# A nanobody against an AcrR family regulator

The target is an AcrR family transcriptional regulator from Saccharopolyspora.

Target sequence: MSRGYHHGELRAALVRAARELIAERGVAEFSVAEVARRCAVSSAAPYRHFADRNALLAAVALSVAHELHDEVTAATARHTDPARRLADAAAAYTGYLIRHGTGLPTVFAGPLRGDRFPELRTAGRELTDEYLSLCFAVSPSAERALLLLEQLLTQAHGYATFYLDGVLSMQGYDLDVVTAKSAEAALTTINGSRLS

Starting nanobody, numbered sequentially along the chain: QVQLQESGGGVVGPGGSLRLACAFSGRTSDINLYAWFRQTPGEERDFVAAIDEVKGRISYGDFVEGRFTITRDNAKNTVNLQMNFLKPEDTADYYCAALEFYFLTLIKDYWGQGTQVTVSS

Structure prediction before any mutation:
């Protein structure tokens, strides 16, 4: 066990290292052993804090959920118009994924979807409600709201993914421009759903 | 994990009223939305009403025109649909649904067996 860690510091360092590895390589490619090496601790040390790889992944997913929820709340606070608030919530997802290299794919890892991680489920429900309540505010029906949520999430994710893959940056767009484009695209989709 | 049971259907004359109830049980902590839909043979399922479990937000299908009211009864674990001024075109099977999300994605919908409403002229 490394000398560099005091009470509680190793757990946080393991989560940070896991997040960095996931941002670099994706969820499928990270391992507890690589996380341990990055923290300069023995391969056994993480298991004092996390029962297995999925427990560490769940801690990462929980941090992602809380951080995204905070950014959505901050982004939507700037306006009172529900359509603008929803567009800003969608753009907040785009900006978050670009800055951190992690987002919904982390929380969709198959082993996390069961009953094992109730705090993660609660965080997910609260994040979902922020978006869903705004979708209902701009939609005439539940089915229209649900379709809109799917469309906006897909679109916001697409902007983030194309930026990270270099597609949008070939046009000279930076993070702020791509995030603004995500918001304006969201407004277009919202307004189109109201006309149909 | 969630079980739904509708009740309250029946036969009523035009202009009459019925109250449908959807009793739910099981693991409901992940449900974001309860809804009523209706279906006539050979047609797609129409949206009737929905209630959001977190903020209590309510929405109705356009054809409702103020005639139906959805409510949540926390004591009985039911979602109820009060239907007034019923018309022959309201004749349908009525279904209760519960929608479970995982991180912004609808992953599971739960449905009851349905309850028949017949508005006979």
């Amino acid at each position: 066990m490394s000398r560099g860690y005091h009470h509680g510091e190793l757990r946080a360092a393991l989560v940070r290292a896991a997040r960095e590895l996931i941002a670099e390589r994706g969820v499928a490619e990270f391992s507890v052993a690589e996380v341990a090496r990055r923290c300069a601790v023995s391969s056994a040390a993480p298991y004092r804090h996390f029962a297995d790889r999925n427990a560490l992944l769940a801690a990462v997913a929980l941090s992602v959920a809380h951080e995204l929820h905070d950014e959505v709340t901050a982004a939507t606070a700037r306006h009172t118009d529900p359509a603008r608030r929803l567009a800003d919530a969608a753009a907040a997802y785009t900006g978050y994924l670009i800055r951190h290299g992690t987002g919904l794919p982390t929380v969709f890892a198959g082993p996390l979807r069961g009953d094992r991680f109730p705090e993660l489920r609660t965080a997910g429900r609260e994040l979902t409600d922020e978006y869903l309540s705004l979708c209902f505010a701009v939609s005439p029906s539940a089915e229209r709201a649900l379709l809109l949520l799917e469309q906006l999430l897909t679109q916001a994710h697409g902007y983030a993914t194309f930026y990270l893959d270099g597609v949008l940056s070939m046009q000279g767009y930076d993070l702020d421009v791509v995030t603004a484009k995500s918001a304006e695209a969201a407004l277009t989709t919202i307004n189109g759903s109201r006309l149909s | 994990q969630v079980q739904l049971q509708e009740s309250g259907g029946g036969v009523v004359g035009p202009g009459g009223s019925l109250r449908l109830a959807c009793a739910f049980s099981g693991r409901t902590s992940d449900i974001n939305l309860y809804a009523w839909f209706r279906q006539t043979p050979g047609e797609e399922r129409d949206f009737v009403a929905a209630i959001d479990e977190v903020k209590g937000r309510i929405s109705y299908g356009d054809f409702v025109e103020g005639r139906f009211t959805i409510t949540r009864d926390n004591a009985k674990n039911t979602v109820n649909l009060q239907m007034n001024f019923l018309k022959p075109e309201d004749t349908a099977d009525y279904y209760c649904a519960a929608l479970e999300f995982y991180f912004l994605t609808l992953i599971k919908d739960y449905w009851g067996q349905g309850t028949q409403v017949t508005v006979s002229s």

All structures and binding effects described here are computed predictions, not measurements.

## CDR1 and the neighbouring loops

Step 1 makes N32Q in CDR1, and computed binding goes up. The binder's Asn32 rests against the target's Thr128. Gln32 keeps that contact, and its extra length probably lets it also pack against the target's Arg125 and hydrogen-bond to its backbone. This becomes the running best.

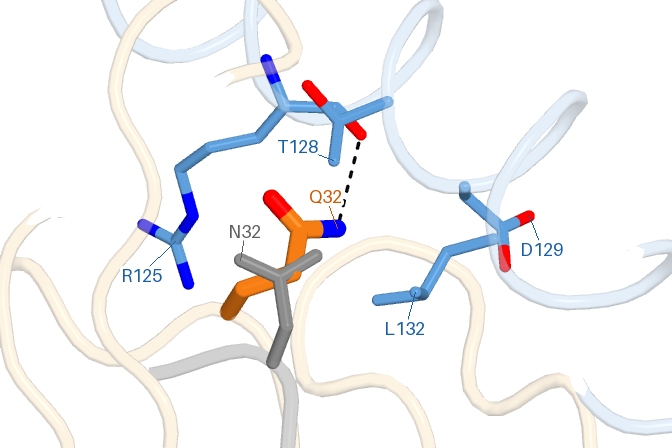
N32Q near target Arg125 and Thr128, with the old side chain gray, the new one orange and target residues blue. Throughout, dashed lines are the polar contacts of just the one model drawn; the text counts only contacts that most of the models share.

In step 2, I31S is predicted to diminish binding and is dropped. The backbone of Ile31 hydrogen-bonds to the target's Arg125, whereas Ser31 only grazes it. The binder's Gln32 also loses Arg125, so isoleucine may help hold CDR1 in shape.

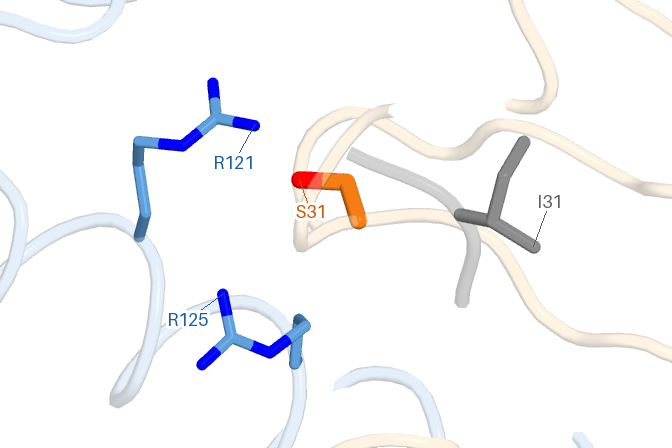
I31S beside target Arg121 and Arg125.

Step 3 pairs S29D in CDR1 with Y102W in CDR3, which together are expected to help. Asp29 keeps serine's backbone bond to the target's Arg125, though it sits near the like-charged target Asp115. Tyr102 lay against target Phe108 and Arg113; the larger Trp102 hydrogen-bonds to the Phe108 backbone and spreads over Leu112, Arg113 and Leu120. Both mutations are kept, with neither isolated as the cause.

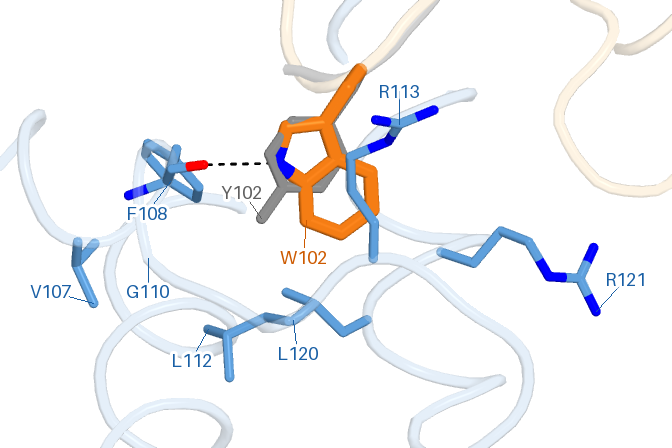
Y102W among target Phe108, Leu112, Arg113 and Leu120.

With D30Y, I31M and V54I in step 4, computed binding stays about level. Asp30 hardly reached the target's Arg121, while Tyr30 lies against target Arg113, Gly114 and Arg121. Met31 keeps the backbone bond to target Arg125, but Ile54 loses target Glu126, and the binder's Lys55 loses its salt bridge to target Glu130. Gains and losses may cancel, and the running best stands.

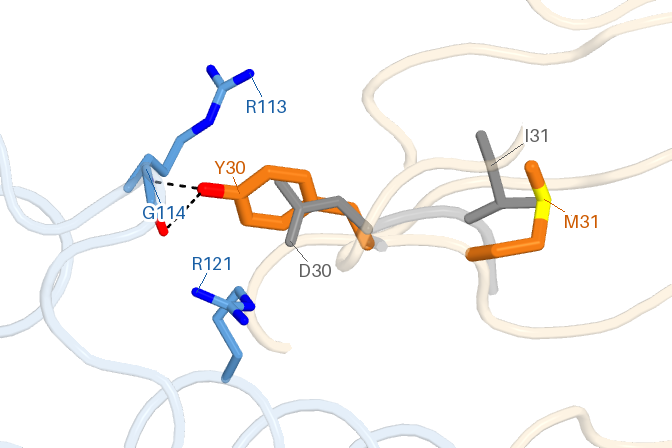
D30Y and I31M, with target Arg113, Gly114 and Arg121.

## CDR2 and the tip of CDR3

Step 5 combines D52T and S59N in CDR2 with L104F in CDR3, and is predicted to boost binding. Asp52 placed a negative charge beside the target's Asp129; neutral Thr52 hydrogen-bonds to it and packs against target Leu132 and Phe136. Ser59 only brushed Phe136, whereas Asn59 bonds to the target backbone at Phe136, Ser139, Ser141 and Ala142. Phe104 takes over leucine's place against target Leu127, Thr128, Tyr131 and Leu153. Any of these could contribute, and all three carry forward.

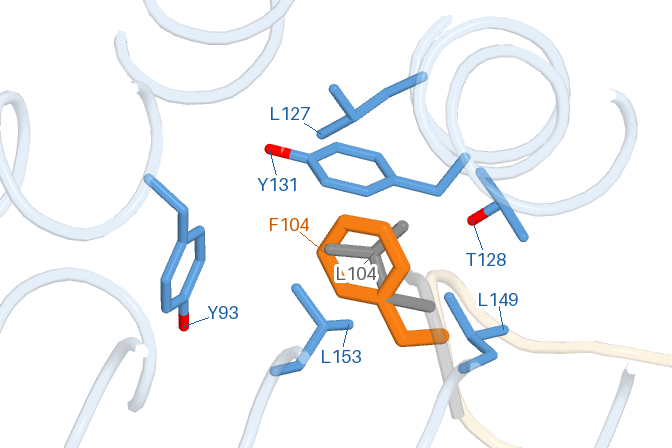
L104F among target Leu127, Thr128, Tyr131 and Leu153.

Computed binding goes down sharply with T52V and F104I in step 6. Valine lacks threonine's hydroxyl, and the hydrogen bond to the target's Asp129 disappears. Ile104 leaves phenylalanine's largely hydrophobic patch for target Leu149 and Glu150, and the nanobody shifts. The pair is discarded.

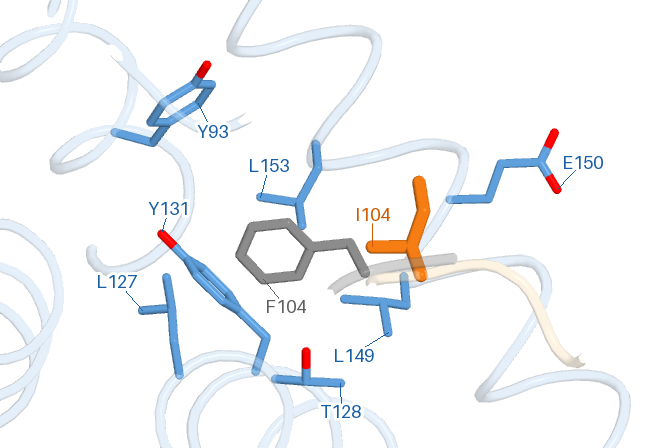
F104I with target Tyr131, Leu149, Glu150 and Leu153.

Step 7 introduces I51Y, F103Y and F104A, which are expected to hurt badly. Position 51, already marginal, loses touch with the target. Phe103 nestled among target Ala65, Phe108, Leu120, Gly124 and Leu127, but Tyr103 meets target Leu104, Pro105 and Phe108. Ala104 makes no lasting contact. Vacating both hydrophobic sites is the likely cost, and nothing is kept.

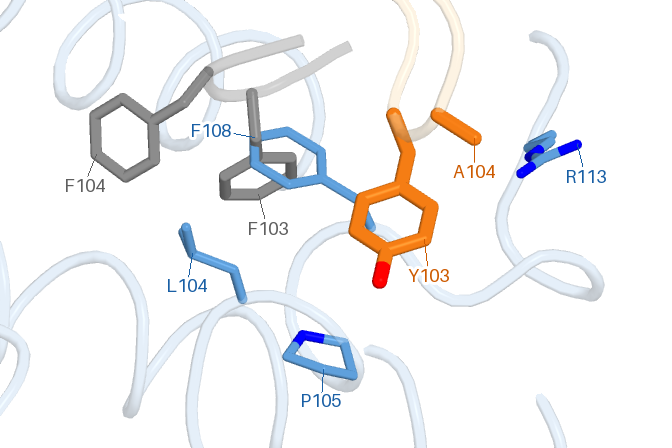
F103Y and F104A near target Leu104, Pro105 and Phe108, with the old binder laid onto the new pose.

In step 8, I31D, E53Q and I58G are predicted to diminish binding greatly, and are rejected. Asp31 adds a salt bridge to the target's Arg125, while positions 53 and 58 have little contact before or after. Yet the nanobody moves, and its Gln32 loses its hold on the target. The mutated residues' contacts do not explain this; removing two isoleucines may loosen the loops.

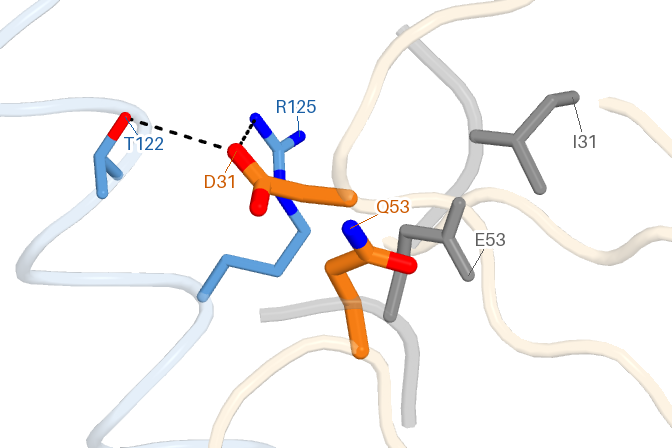
I31D and E53Q near target Thr122 and Arg125, with the old binder laid onto the new pose.

Step 9 tries Q32H, W102Y and F104L, and computed binding goes far down. His32 trades glutamine's bond to the target's Arg125 backbone for one to Asp129. Of tryptophan's broad footprint, Tyr102 retains only target Arg113. The pose shifts, with Leu104 against target Leu149 and Glu150. Leucine occupied the Tyr131 patch earlier, so it cannot simply be a misfit there. The running best is unchanged.

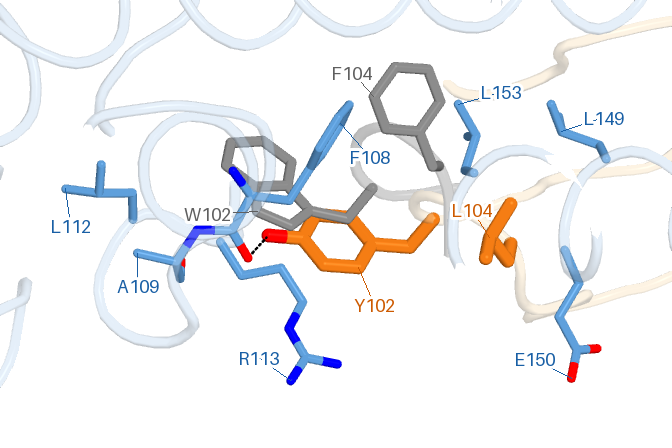
W102Y and F104L, with target Leu112, Arg113, Leu149 and Glu150.

The CDR3 mutations of step 10, L99F, F101D and F103W, are expected to hurt and are left behind. Phe99 gains packing against the target's Glu143 and Leu146, but charged Asp101 gives up phenylalanine's contact with Leu146. Trp103 lies against target Pro105 and Phe108, perhaps too bulky for the pocket by Ala65 and Gly124.

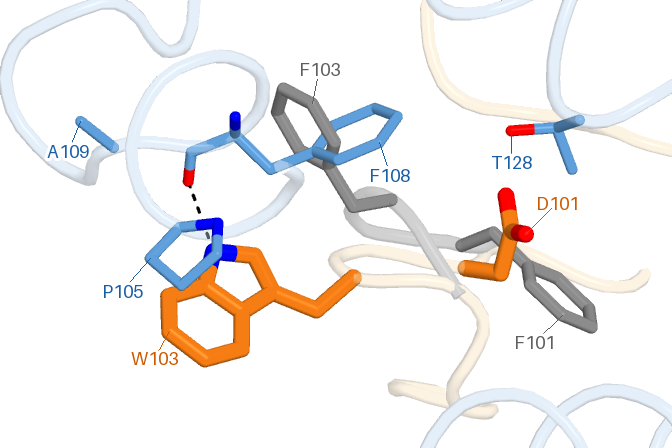
F103W and F101D near target Pro105, Phe108 and Thr128, with the old binder laid onto the new pose.

Step 11, K55S in CDR2, leaves computed binding essentially unchanged. Ser55 loses lysine's salt bridge to the target's Glu130, but keeps the backbone bond to target Asp129 and adds another hydrogen bond to it. The salt bridge seems replaceable, though Lys55 stays in the running best.

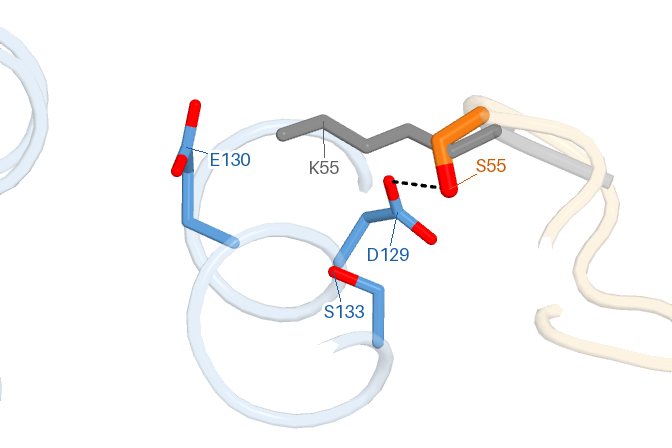
K55S beside target Asp129, Glu130 and Ser133.

## The target's Phe108 pocket and the helix around Ser133

F103L alone, in step 12, is predicted to diminish binding. Leu103 touches the target's Leu104 and Phe108, but loses Ala65, Leu120, Gly124, Leu127 and the backbone bond to Thr128. Being hydrophobic is apparently not enough, and Phe103 stays.

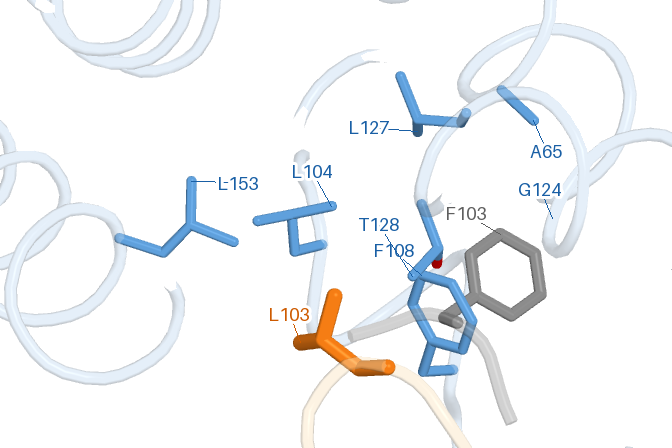
F103L with target Ala65, Leu104, Phe108 and Gly124.

In step 13, T28Q and F103Q send computed binding down. Thr28 only skimmed the target's Arg125, and Gln28 has no stable contact. Polar Gln103 retains just target Phe108, and the binder's Trp102 slips off target Leu120 and Arg121. The pocket is the likelier source of the loss, and neither mutation is kept.

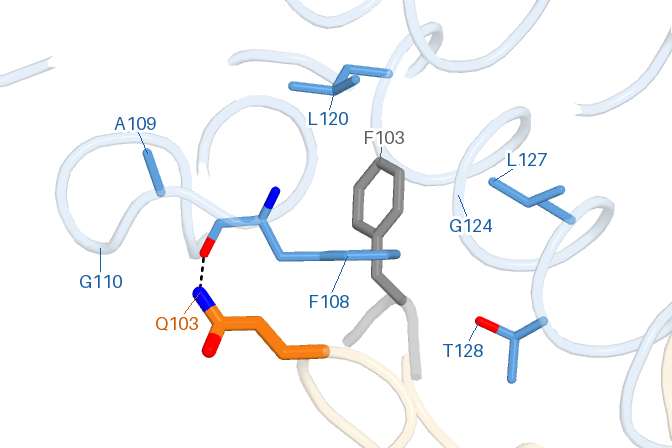
F103Q with target Phe108, Leu120, Gly124 and Leu127.

Step 14 makes R57S in CDR2, which is expected to help. Arg57 stretched across the target's Ser133, Phe136 and Ala137. Compact Ser57 hydrogen-bonds to Ser133, and the binder's Val54 gains a backbone bond to target Asp129. The smaller residue may let CDR2 settle against the helix. This is the new running best.

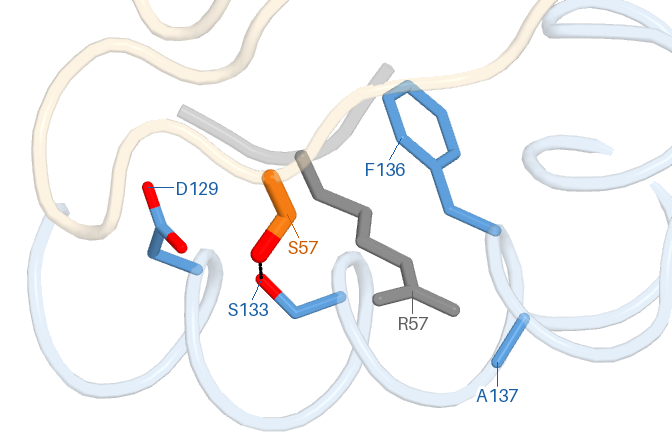
R57S beside target Ser133, Phe136 and Ala137.

Computed binding goes down with F103Y in step 15. Tyr103 keeps most of phenylalanine's contacts but loses the target's Ala65, while the binder's Trp102 loses target Leu120 and Arg121. The added hydroxyl appears to suit this nonpolar pocket poorly, so phenylalanine remains.

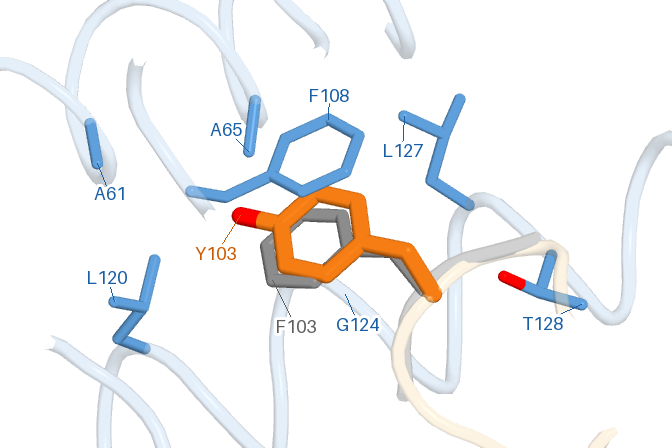
F103Y with target Ala65, Phe108, Leu120 and Gly124.

## Contacts along the helix from Arg121 to Phe136

Step 16 brings V54I, I58V and N59D, with little predicted effect on binding. Positions 54 and 58 keep their contacts. Asp59 still packs against the target's Phe136 but loses asparagine's hydrogen bonds to the target backbone, suggesting that these are not essential. The running best is retained.

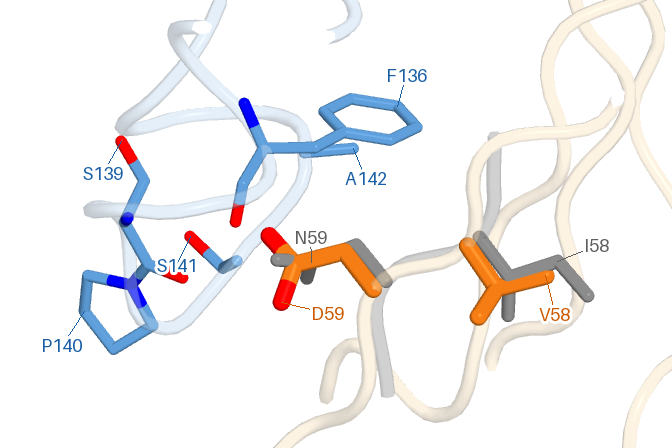
N59D and I58V near target Phe136, Ser139 and Ser141.

In step 17, Q32W and T52N are predicted to diminish binding steeply, and both are dropped. Trp32 loses the bond to the target's Arg125 backbone and lies on Asp129 and Leu132. Asn52 still bonds to target Asp129 but no longer packs against Leu132 or Phe136. Binder residues 54, 55 and 57 all lose hydrogen bonds, as though the larger side chains lever CDR2 away.

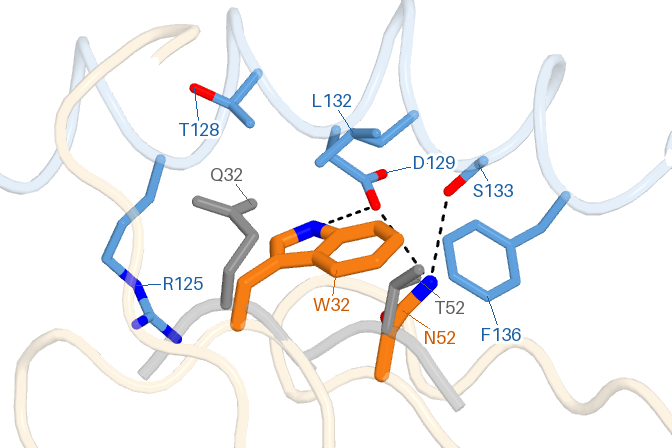
Q32W and T52N with target Arg125, Asp129, Leu132 and Phe136.

Step 18 combines D29T, Q32W and S57N, and is expected to hurt severely. Thr29 lacks the salt bridge that Asp29 now makes with the target's Arg121. Trp32 packs against target Arg125 and Thr128 without glutamine's hydrogen bond, while Asn57 preserves serine's contacts. Tryptophan at 32 is again suspect, though never tested alone. None of these is adopted.

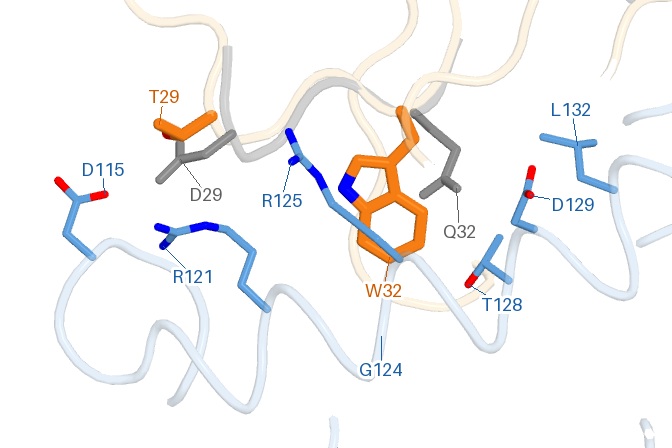
Q32W and D29T with target Arg121, Arg125 and Thr128.

## What the target asks of a binder

The best design overall comes from step 14 and carries S29D, N32Q, D52T, R57S, S59N, Y102W and L104F. Its computed binding is far above that of the starting nanobody, and its interface is predicted with confidence.

Final sequence: QVQLQESGGGVVGPGGSLRLACAFSGRTDDIQLYAWFRQTPGEERDFVAAITEVKGSINYGDFVEGRFTITRDNAKNTVNLQMNFLKPEDTADYYCAALEFWFFTLIKDYWGQGTQVTVSS

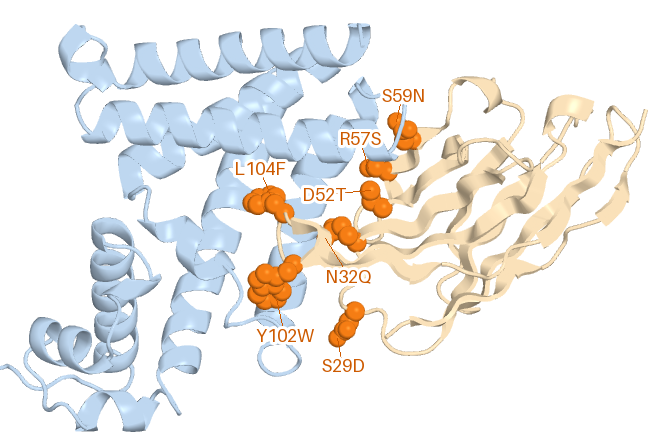
The final complex, with the target pale blue, the binder pale orange and side chains that differ from the start as orange spheres.

The predictions favor an aromatic CDR3. The clearest preference is for Phe103 in the target pocket formed by Ala65, Phe108, Leu120 and Gly124, where leucine and tyrosine each do worse. Trp102 covers target Leu112, Arg113 and Leu120, and Phe104 meets target Leu127, Tyr131 and Leu153, although these two were changed only alongside other positions.

Along the target's helix, the predictions favor modest polar side chains: Asp29 opposite Arg121, Gln32 reaching the Arg125 backbone, Thr52 bonding to Asp129 and Ser57 bonding to Ser133. Binder positions 54, 55 and 59 appear more tolerant.

They argue against replacing the binder's Phe103 or Ile31 with a polar residue and, less directly, against tryptophan at 32 or shrinking Phe104. A new salt bridge or extra packing offers little when the contacts at these positions are disturbed.